Client: The target is a response regulator of citrate/malate metabolism from an unclassified Variovorax, possibly just one domain of it: MPLITFVAEDSEIVLDALIQALERLVQARVIGTATTAADSIAWLVANAEEWDLAVIDLYLNQGTGLEILTAVAERLPWQRVAILAIDPADPVRETCLSLGANAVFDKSTQLESFIEFCGRAGKSASTL

The starting binder is an antibody Fv: VH: QVQLVESGGGLIQPGGSLRLSCAASGFTFSKYLMSWVRQAPGKGLEWVSVITNKDITRYADSVKGRFTISRDNSKNTLYLQMNSLRAEDTAVYYCARIMSPSGYFDYWGQGTLVTVSS VL: QSALTQPPSASGSPGQSVTISCTGTSSDFGDDEYVSWYQQHPGKAPKLMIYEDSKRPSGVPDRFSGSKSGNTASLTVSGLQAEDEADYYCSSASRRLRAYVFGGGTKLTVL

Computed backbone of the complex, before any changes:
């Protein structure tokens, strides 16, 4: 029961690291990626019945994670959206949460918390 | 204010069909997820189905393949087509609005009774 | 067969506090897997009392409070009044089941 995952990230190095962490530590299966807000929205809407987790970098080369959040705000409650950002100040965090993000993590200091957040969906596969 | 009004319940024989309607007012219907929840006489609440604002649907296992949820956003109306009805489908059927993404039922209609009896 | 377990009944005298539990499996009720609570008087539609574990909608008295710890959620009714006599249901959107689930309900009696 892998966690079907989409990742929006415009850095190839960061994307590869995220995929490795998600697949090795969380039992995720990353089946889609995009580098822009527009391509992310197109993928997430086209696959609205399939994904369990969307991992979205807030700052992309073209567009922002806020645009993606708005596009998927009205989703099924078992579809989770996590925002990654550098130094997400309270106004940014509050905005993401108000737009429907399930969690916001500092990309440089909160990776362990991010993995724990993702891993809660995988616990049913590894425990009683 | 938010209002949800169900209609279309009644007495039907096993194997029969009914279509329930829920007329919505007081909010922008097209922006919300909508759900049917039922309650058999003397029993608890049972989730039946949900439809998103993008027409993505999900069903409880007990009704999957027999019931179809749909919506007409131009008429602010939610529907439940119930086919191959069984005695265990006898219940009051509630229309409810769902708040996303956390998934709770913030407004409910008063319900419509469906009785499936031979 | 509910995925959420509630006691079938609870009781208290006017002015007292009563707590109703709602227990999921060990994989339920993560930080972003919220519990909501509904009150239902006989012959009436359910009414939302608590959402997102502990928040009250407008119009619900603050003597109704909710909490969640581990895989157990609690609804506490303080200052119990006669009109609080009703059935109470917990609910969650279960990621494990990919379904909305309700507890079996608790009949609260005011003595």
């Amino acid at each position: 029961m892998p966690l079907i995952t989409f990742v929006a990230e415009d850095s190839e190095i960061v994307l590869d690291a995220l995929i490795q962490a998600l697949e090795r530590l969380v039992q995720a299966r990353v089946i889609g990626t995009a580098t822009t807000a527009a391509d992310s929205i197109a993928w997430l809407v086209a696959n609205a019945e399939e994904w369990d987790l969307a991992v979205i970098d807030l700052y992309l080369n073209q567009g922002t994670g806020l645009e993606i959040l708005t596009a998927v705000a009205e989703r099924l409650p078992w579809q989770r959206v996590a925002i990654l950002a550098i130094d997400p100040a309270d106004p940014v965090r509050e905005t993401c949460l108000s737009l429907g993000a399930n969690a916001v993590f500092d990309k440089s200091t909160q990776l362990e918390s991010f993995i724990e957040f993702c891993g809660r969906a995988g616990k049913s596969a590894s425990t009683l | 204010q938010v209002q949800l009004v169900e209609s279309g319940g009644g007495l039907i024989q096993p194997g029969g069909s009914l279509r329930l309607s829920c007329a919505a007012s007081g909010f922008t219907f097209s922006k919300y997820l909508m759900s049917w929840v039922r309650q058999a006489p003397g029993k608890g609440l049972e989730w039946v189905s949900v439809i998103t604002n993008k027409d993505i649907t999900r069903y409880a296992d007990s009704v999957k393949g027999r019931f179809t949820i749909s919506r007409d956003n131009s008429k602010n109306t939610l529907y439940l087509q119930m086919n191959s009805l069984r005695a265990e489908d006898t219940a009051v059927y509630y229309c409810a609005r769902i708040m996303s993404p956390s998934g709770y039922f913030d407004y409910w209609g008063q319900g419509t009774l469906v009785t499936v009896s031979s | 067969q509910s995925a959420l377990t509630q006691p079938p009944s609870a009781s208290g005298s006017p002015g007292q506090s009563v707590t109703i539990s709602c227990t999921g499996t060990s994989s339920d009720f993560g930080d972003d897997e919220y519990v909501s609570w509904y009150q239902q008087h006989p012959g009436k539609a359910p009414k939302l009392m608590i959402y997102e574990d502990s928040k009250r909608p407008s119009g619900v008295p603050d003597r109704f409070s909710g909490s969640k710890s581990g895989n157990t959620a609690s609804l506490t009714v303080s200052g119990l009044q006669a009109e609080d006599e009703a059935d109470y249901y917990c609910s969650s959107a279960s990621r494990r089941l990919r379904a909305y689930v309700f507890g079996g309900g608790t009949k609260l009696t005011v003595l």

Where does it sit?

Consultant: Over the target loop from Glu74 to Trp78. Heavy-chain loops meet Glu74 to Leu76 and the helical Ala48 and Glu49, while light-chain loops meet Pro77, Trp78, Asp52, Arg80 and Asn102. All structures and binding outcomes here are computed, not measured. Numbering is sequential along each chain.

Client: What does light-chain Ala93 to Leu do, in CDR-L3?

Consultant: It is predicted to be harmful. Alanine rests against target Pro77. Leucine also reaches Trp78, but the antibody shifts and light-chain Tyr100 loses its own contact with that ring. The extra bulk may displace a useful neighbor, so we keep the starting sequence as the parent sequence.

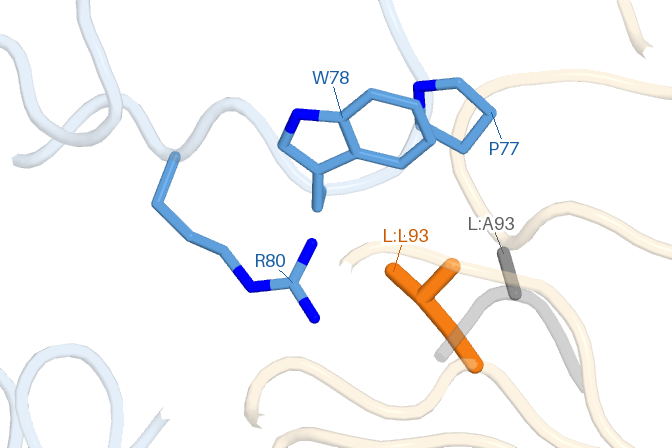
Light-chain Ala93 to Leu beside target Pro77, Trp78 and Arg80, with the old side chain gray, the new one orange and the target blue. Each close-up shows one of several predicted models, with close polar atoms joined by dashes; only those that persist from model to model count as bonds in the text.

Client: And heavy-chain Arg58 to Ser, in CDR-H2?

Consultant: Predicted binding is stronger, and this becomes the parent sequence. Serine gives up arginine's hydrogen bond to the target's Glu49 backbone but still touches Leu76 and Trp78. The antibody resettles, bringing heavy-chain Trp47 onto target Trp78 and heavy-chain Leu33 onto Pro77. A shorter side chain probably lets its neighbors come closer.

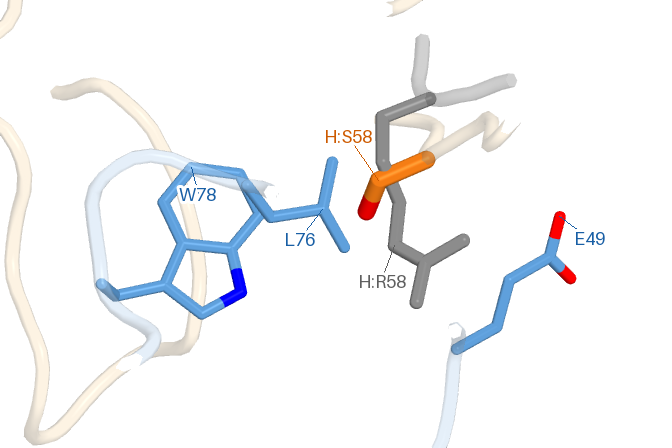
Heavy-chain Arg58 to Ser, with target Glu49, Leu76 and Trp78.

Client: What about light-chain Ser27 to Gln and Asp32 to Glu, both in CDR-L1?

Consultant: The pair is predicted to be harmful and is dropped. Gln27 reaches target Ser124, where serine only grazed nearby residues. Glu32 lies against Phe117 and loses the aspartate's salt bridge to Arg80, despite having the same charge. Either edit could be responsible.

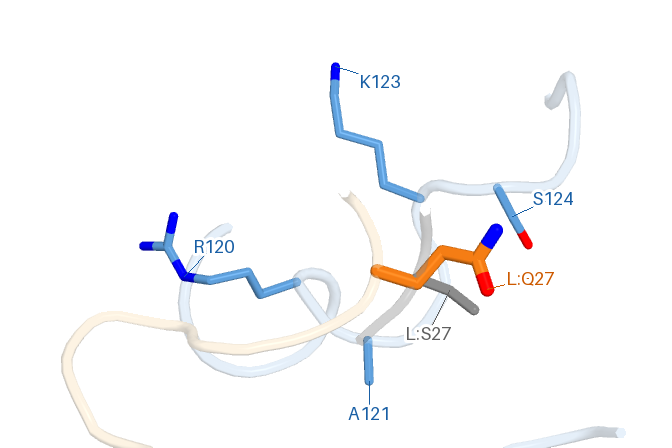
Light-chain Ser27 to Gln, with target Arg120, Ala121, Lys123 and Ser124.

Client: How does heavy-chain Ile56 to Gly fare with light-chain Arg98 to Met?

Consultant: Predicted binding is weaker, so neither stays. Isoleucine covers target Ala48, Glu49 and Leu76, whereas glycine only brushes Glu49. Methionine keeps arginine's contact with Trp78 but loses Met1 and the salt bridge to Asp52. The antibody also moves. Both edits remove something plausibly useful.

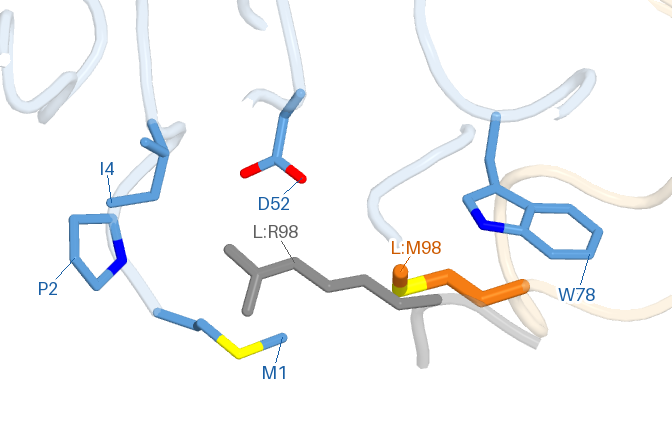
Light-chain Arg98 to Met, with target Met1, Pro2, Ile4, Asp52 and Trp78.

Client: Suppose light-chain Asp28 goes to Trp and Ala99 to Phe?

Consultant: That design is predicted to be harmful, and the parent sequence stands. The backbone hydrogen bond from Asp28 to target Lys123 disappears, and tryptophan finds no lasting partner. Phe99 only skims target Trp78, as alanine does. The rings add little contact, and as the antibody shifts, heavy-chain Thr57 loses its hydrogen bonding to target Glu49.

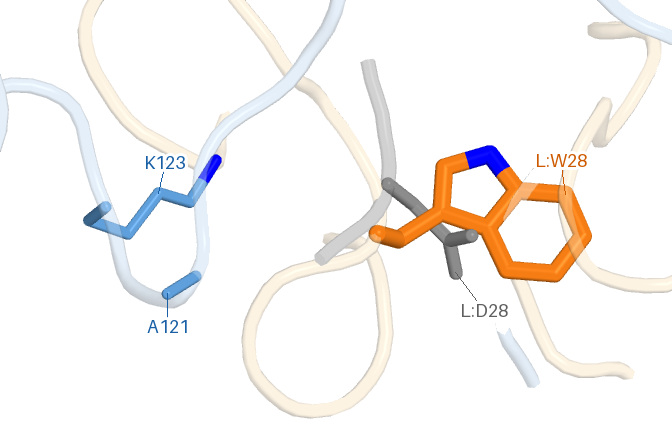
Light-chain Asp28 to Trp, with target Ala121 and Lys123.

Client: What happens with light-chain Asp32 to Asn alone?

Consultant: It is predicted to be harmless but no gain, so Asp32 stays. The salt bridge to target Arg80 gives way to a backbone hydrogen bond with that residue and a contact with Phe117. Light-chain Glu33 now pairs with Arg80, which may make up for the lost charge.

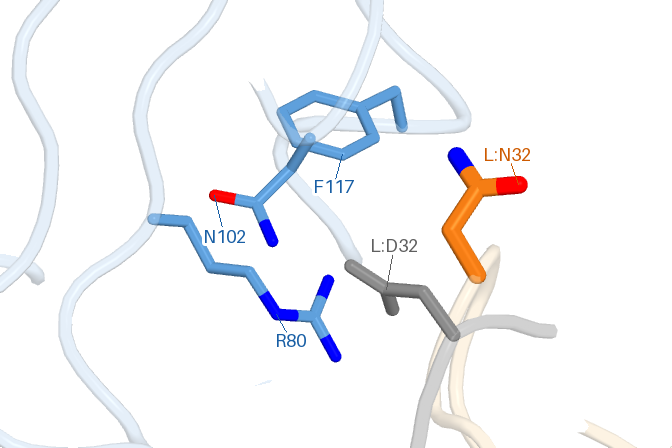
Light-chain Asp32 to Asn, with target Arg80, Asn102 and Phe117.

Client: And heavy-chain Ser100 to Asp, in CDR-H3, with light-chain Ser94 to Asp?

Consultant: Predicted binding is weaker, and both serines stay. Heavy-chain Asp100 loses serine's faint contact with target Glu74, while light-chain position 94 remains at the fringe of Trp78. The contacts explain little, though an acid near Glu74 might be repelled.

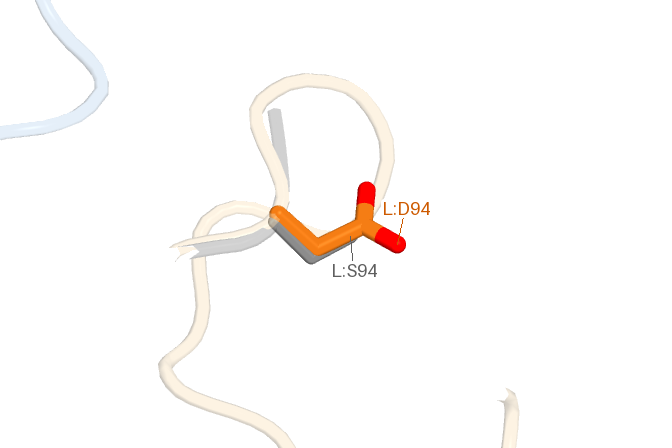
Light-chain Ser94 to Asp, with no target residue near enough to draw.

Client: What of heavy-chain Ile56 to Val with light-chain Arg95 to Tyr?

Consultant: Together they are predicted to be helpful, and both enter the parent sequence. Valine keeps isoleucine's contacts with target Ala48, Glu49 and Leu76. Arg95 holds a positive charge close to target Arg80. Tyrosine removes that charge, still lies against Trp78, Arg80 and Ala121, and hydrogen-bonds to Asn102. Heavy-chain Val50 also reaches Trp78. Relief of repulsion is a likely reason, though neither edit is tested alone.

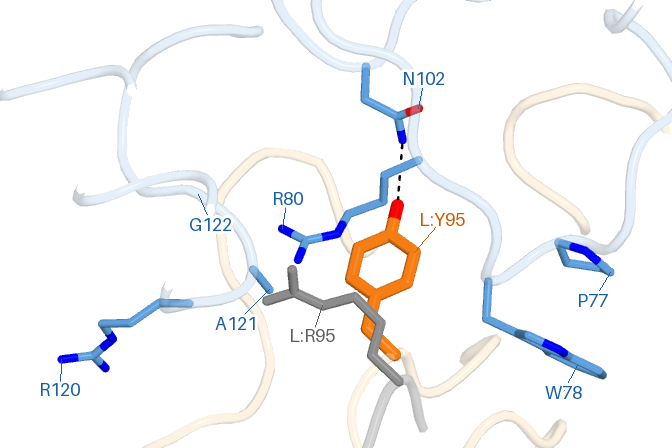
Light-chain Arg95 to Tyr, with target Pro77, Trp78, Arg80, Asn102 and Arg120 to Gly122.

Client: How about light-chain Asp31 to Glu and Tyr100 to Phe?

Consultant: Predicted binding is stronger, and both are carried forward. Asp31 hydrogen-bonds to the target backbone at Gly122 and Ser124. The longer glutamate instead forms a salt bridge with Arg120, and light-chain Asp32 joins it. Phenylalanine sits on target Pro77 and Trp78 as tyrosine does, while heavy-chain Ser100 and Pro101 engage Arg75. The new charge pairing may explain the gain, but the edits can't be separated.

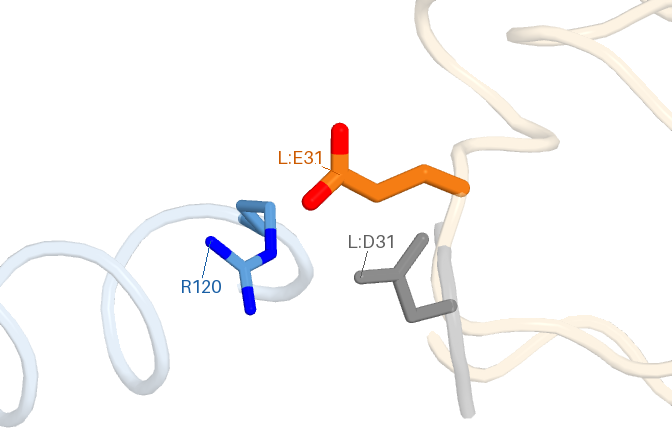
Light-chain Asp31 to Glu beside target Arg120, with the old binder laid onto the new pose.

Client: What about heavy-chain Val50 to Arg and Asn53 to Trp?

Consultant: Predicted binding is far weaker, and the pair is dropped. In the parent sequence, Val50 touches target Trp78 and Asn53 touches Glu74. The edited antibody has no reliable placement, so there are no new contacts to read. Crowding from either large side chain, or a buried charge at position 50, is a possible cause.

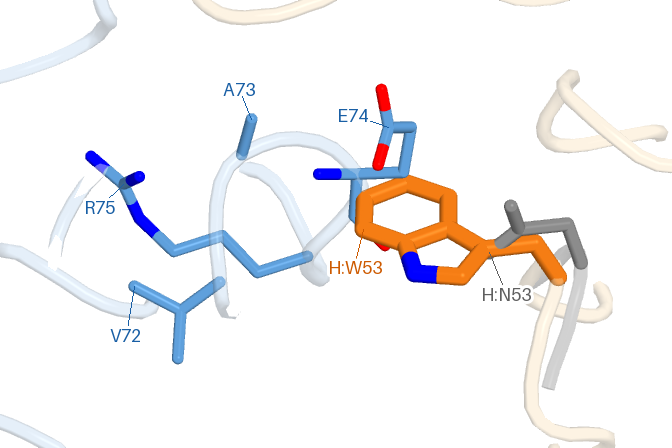
Heavy-chain Asn53 to Trp, laid onto the earlier design's pose, with target Val72 to Arg75.

Client: And light-chain Ala99 to Pro?

Consultant: It is predicted to be very harmful, so alanine stays. Ala99 hardly meets target Trp78, yet with proline the complex can't be modelled with confidence. Lost contact seems an unlikely cause. Proline restricts the backbone and may distort CDR-L3 between light-chain Arg98 and Phe100, which both touch Trp78.

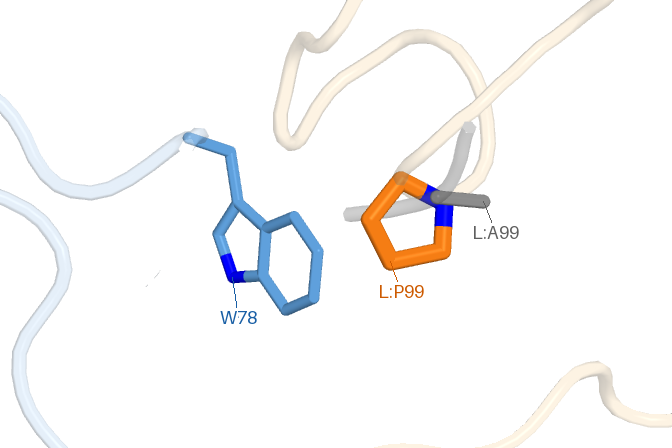
Light-chain Ala99 to Pro, with target Trp78.

Client: What if heavy-chain Ser58 returns to Arg and light-chain Tyr95 goes to Phe?

Consultant: Predicted binding is weaker, leaving the parent sequence unchanged. Arginine regains the target's Glu49 backbone and Leu76, though heavy-chain Val56 loses Leu76. Phenylalanine keeps tyrosine's contacts and adds target Leu3 and Asp52. The added contacts don't explain the result, but it agrees with the earlier preference for serine over arginine.

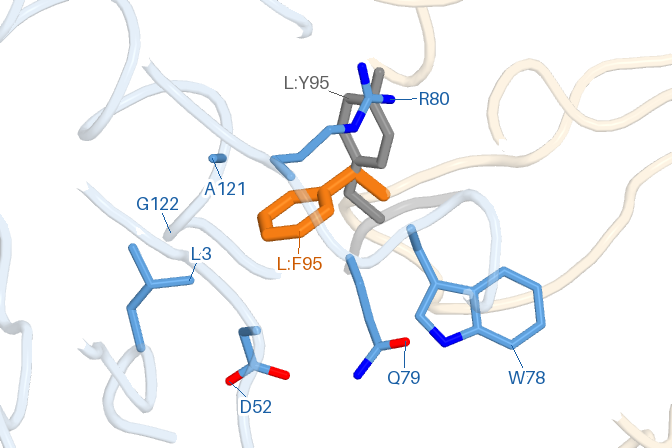
Light-chain Tyr95 to Phe, with target Leu3, Asp52, Trp78 to Arg80, Ala121 and Gly122.

Client: How does heavy-chain Val56 to Pro do with light-chain Phe100 back to Tyr?

Consultant: This combination is predicted to be harmful and isn't kept. Proline holds target Ala48 and Glu49 but loses Leu76, as glycine does. Tyrosine meets Pro77 and Trp78 just as phenylalanine does, yet heavy-chain Ser100 and Pro101 let go of target Arg75. Either the poorer coverage or the restored hydroxyl could matter.

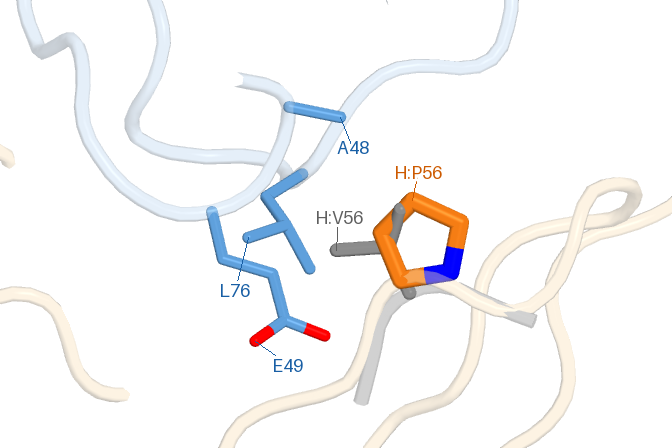
Heavy-chain Val56 to Pro, with target Ala48, Glu49 and Leu76.

Client: What about heavy-chain Leu33 to Asp, in CDR-H1, with heavy-chain Asn53 to Gln?

Consultant: Predicted binding is much weaker, so both are discarded. Leucine lies against target Glu74, while aspartate only grazes Arg75. Glutamine keeps asparagine's contact with Glu74. The antibody slides, and heavy-chain contacts from Thr52 to target Leu76 and from CDR-H3 to Arg75 are lost. Replacing a hydrophobic residue with an acid beside Glu74 is the likelier cause, though it isn't isolated.

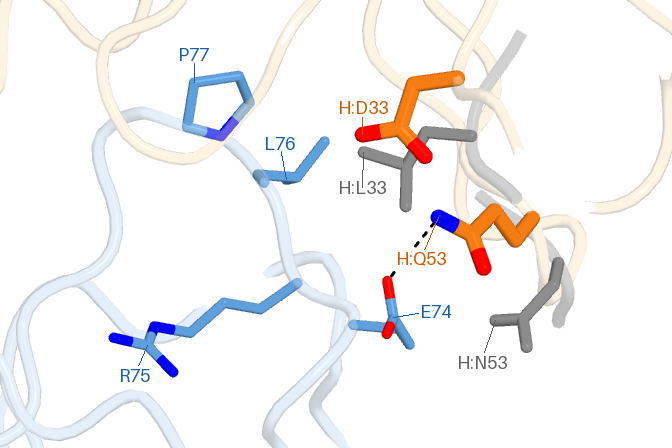
Heavy-chain Leu33 to Asp and Asn53 to Gln, with target Glu74 to Pro77.

Client: And heavy-chain Ser58 to Asn with light-chain Tyr95 to Phe?

Consultant: The design is predicted to be harmful, and the parent sequence stands. Asparagine touches target Trp78 as serine does. Phenylalanine keeps Trp78 and Arg80 but this time loses Ala121. Both designs with Phe95 fare worse, hinting that the hydroxyl is useful, but both also enlarge heavy-chain position 58.

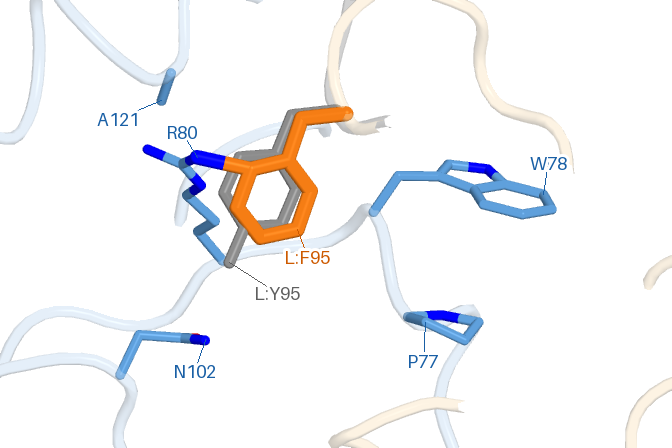
Light-chain Tyr95 to Phe, with target Pro77, Trp78, Arg80, Asn102 and Ala121.

Client: What do light-chain Ser26 to Asp and Ser27 to Val do?

Consultant: They are predicted to be harmless, with binding about unchanged, and aren't adopted. Both serines only brush the target's tail. Asp26 makes no steady contact and Val27 settles against Ala125, suggesting that this edge contributes little.

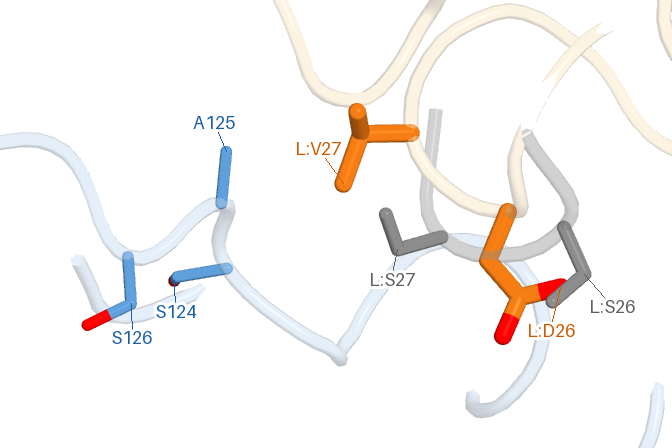
Light-chain Ser27 to Val and Ser26 to Asp, with target Ser124, Ala125 and Ser126.

Client: Which design is best overall?

Consultant: The one carrying heavy-chain Ile56 to Val and Arg58 to Ser, with light-chain Asp31 to Glu, Arg95 to Tyr and Tyr100 to Phe. Its predicted binding is far stronger than the starting design's, and its interface is modelled with confidence: VH: QVQLVESGGGLIQPGGSLRLSCAASGFTFSKYLMSWVRQAPGKGLEWVSVITNKDVTSYADSVKGRFTISRDNSKNTLYLQMNSLRAEDTAVYYCARIMSPSGYFDYWGQGTLVTVSS VL: QSALTQPPSASGSPGQSVTISCTGTSSDFGEDEYVSWYQQHPGKAPKLMIYEDSKRPSGVPDRFSGSKSGNTASLTVSGLQAEDEADYYCSSASYRLRAFVFGGGTKLTVL

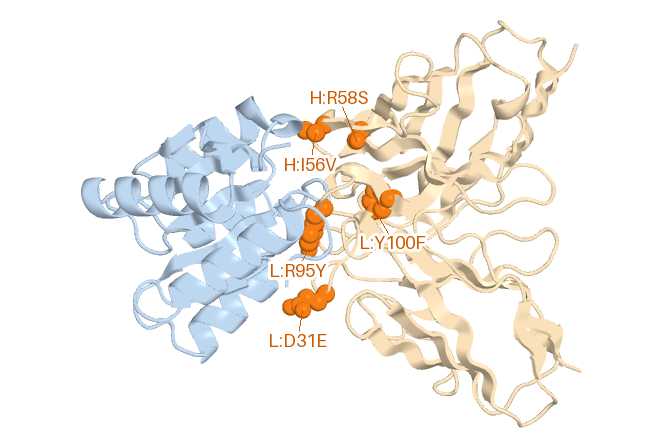
The whole final complex, with the target pale blue, the binder pale orange and side chains that differ from the start as orange spheres.

Client: So what does this target want from a binder?

Consultant: The predictions favor a close, largely uncharged fit around target Pro77 and Trp78. That comes from heavy-chain Trp47, Val50 and a small Ser58, with light-chain Ala93 and aromatic rings at 95 and 100. They also favor a branched hydrophobic residue at heavy-chain 56 over target Ala48, Glu49 and Leu76. Heavy-chain Leu33 and Asn53 sit against target Glu74, and heavy-chain Ser100 and Pro101 against Arg75.

At the edges they favor opposite charges, with light-chain Glu31 and Asp32 facing target Arg120 and light-chain Arg98 facing Asp52.

They disfavor extra bulk at light-chain 93, arginine at heavy-chain 58 and proline at light-chain 99. Less certainly, because those edits come in pairs, they disfavor a positive light-chain 95 beside target Arg80, acids near Glu74, glycine or proline at heavy-chain 56, and large side chains at heavy-chain 50 and 53.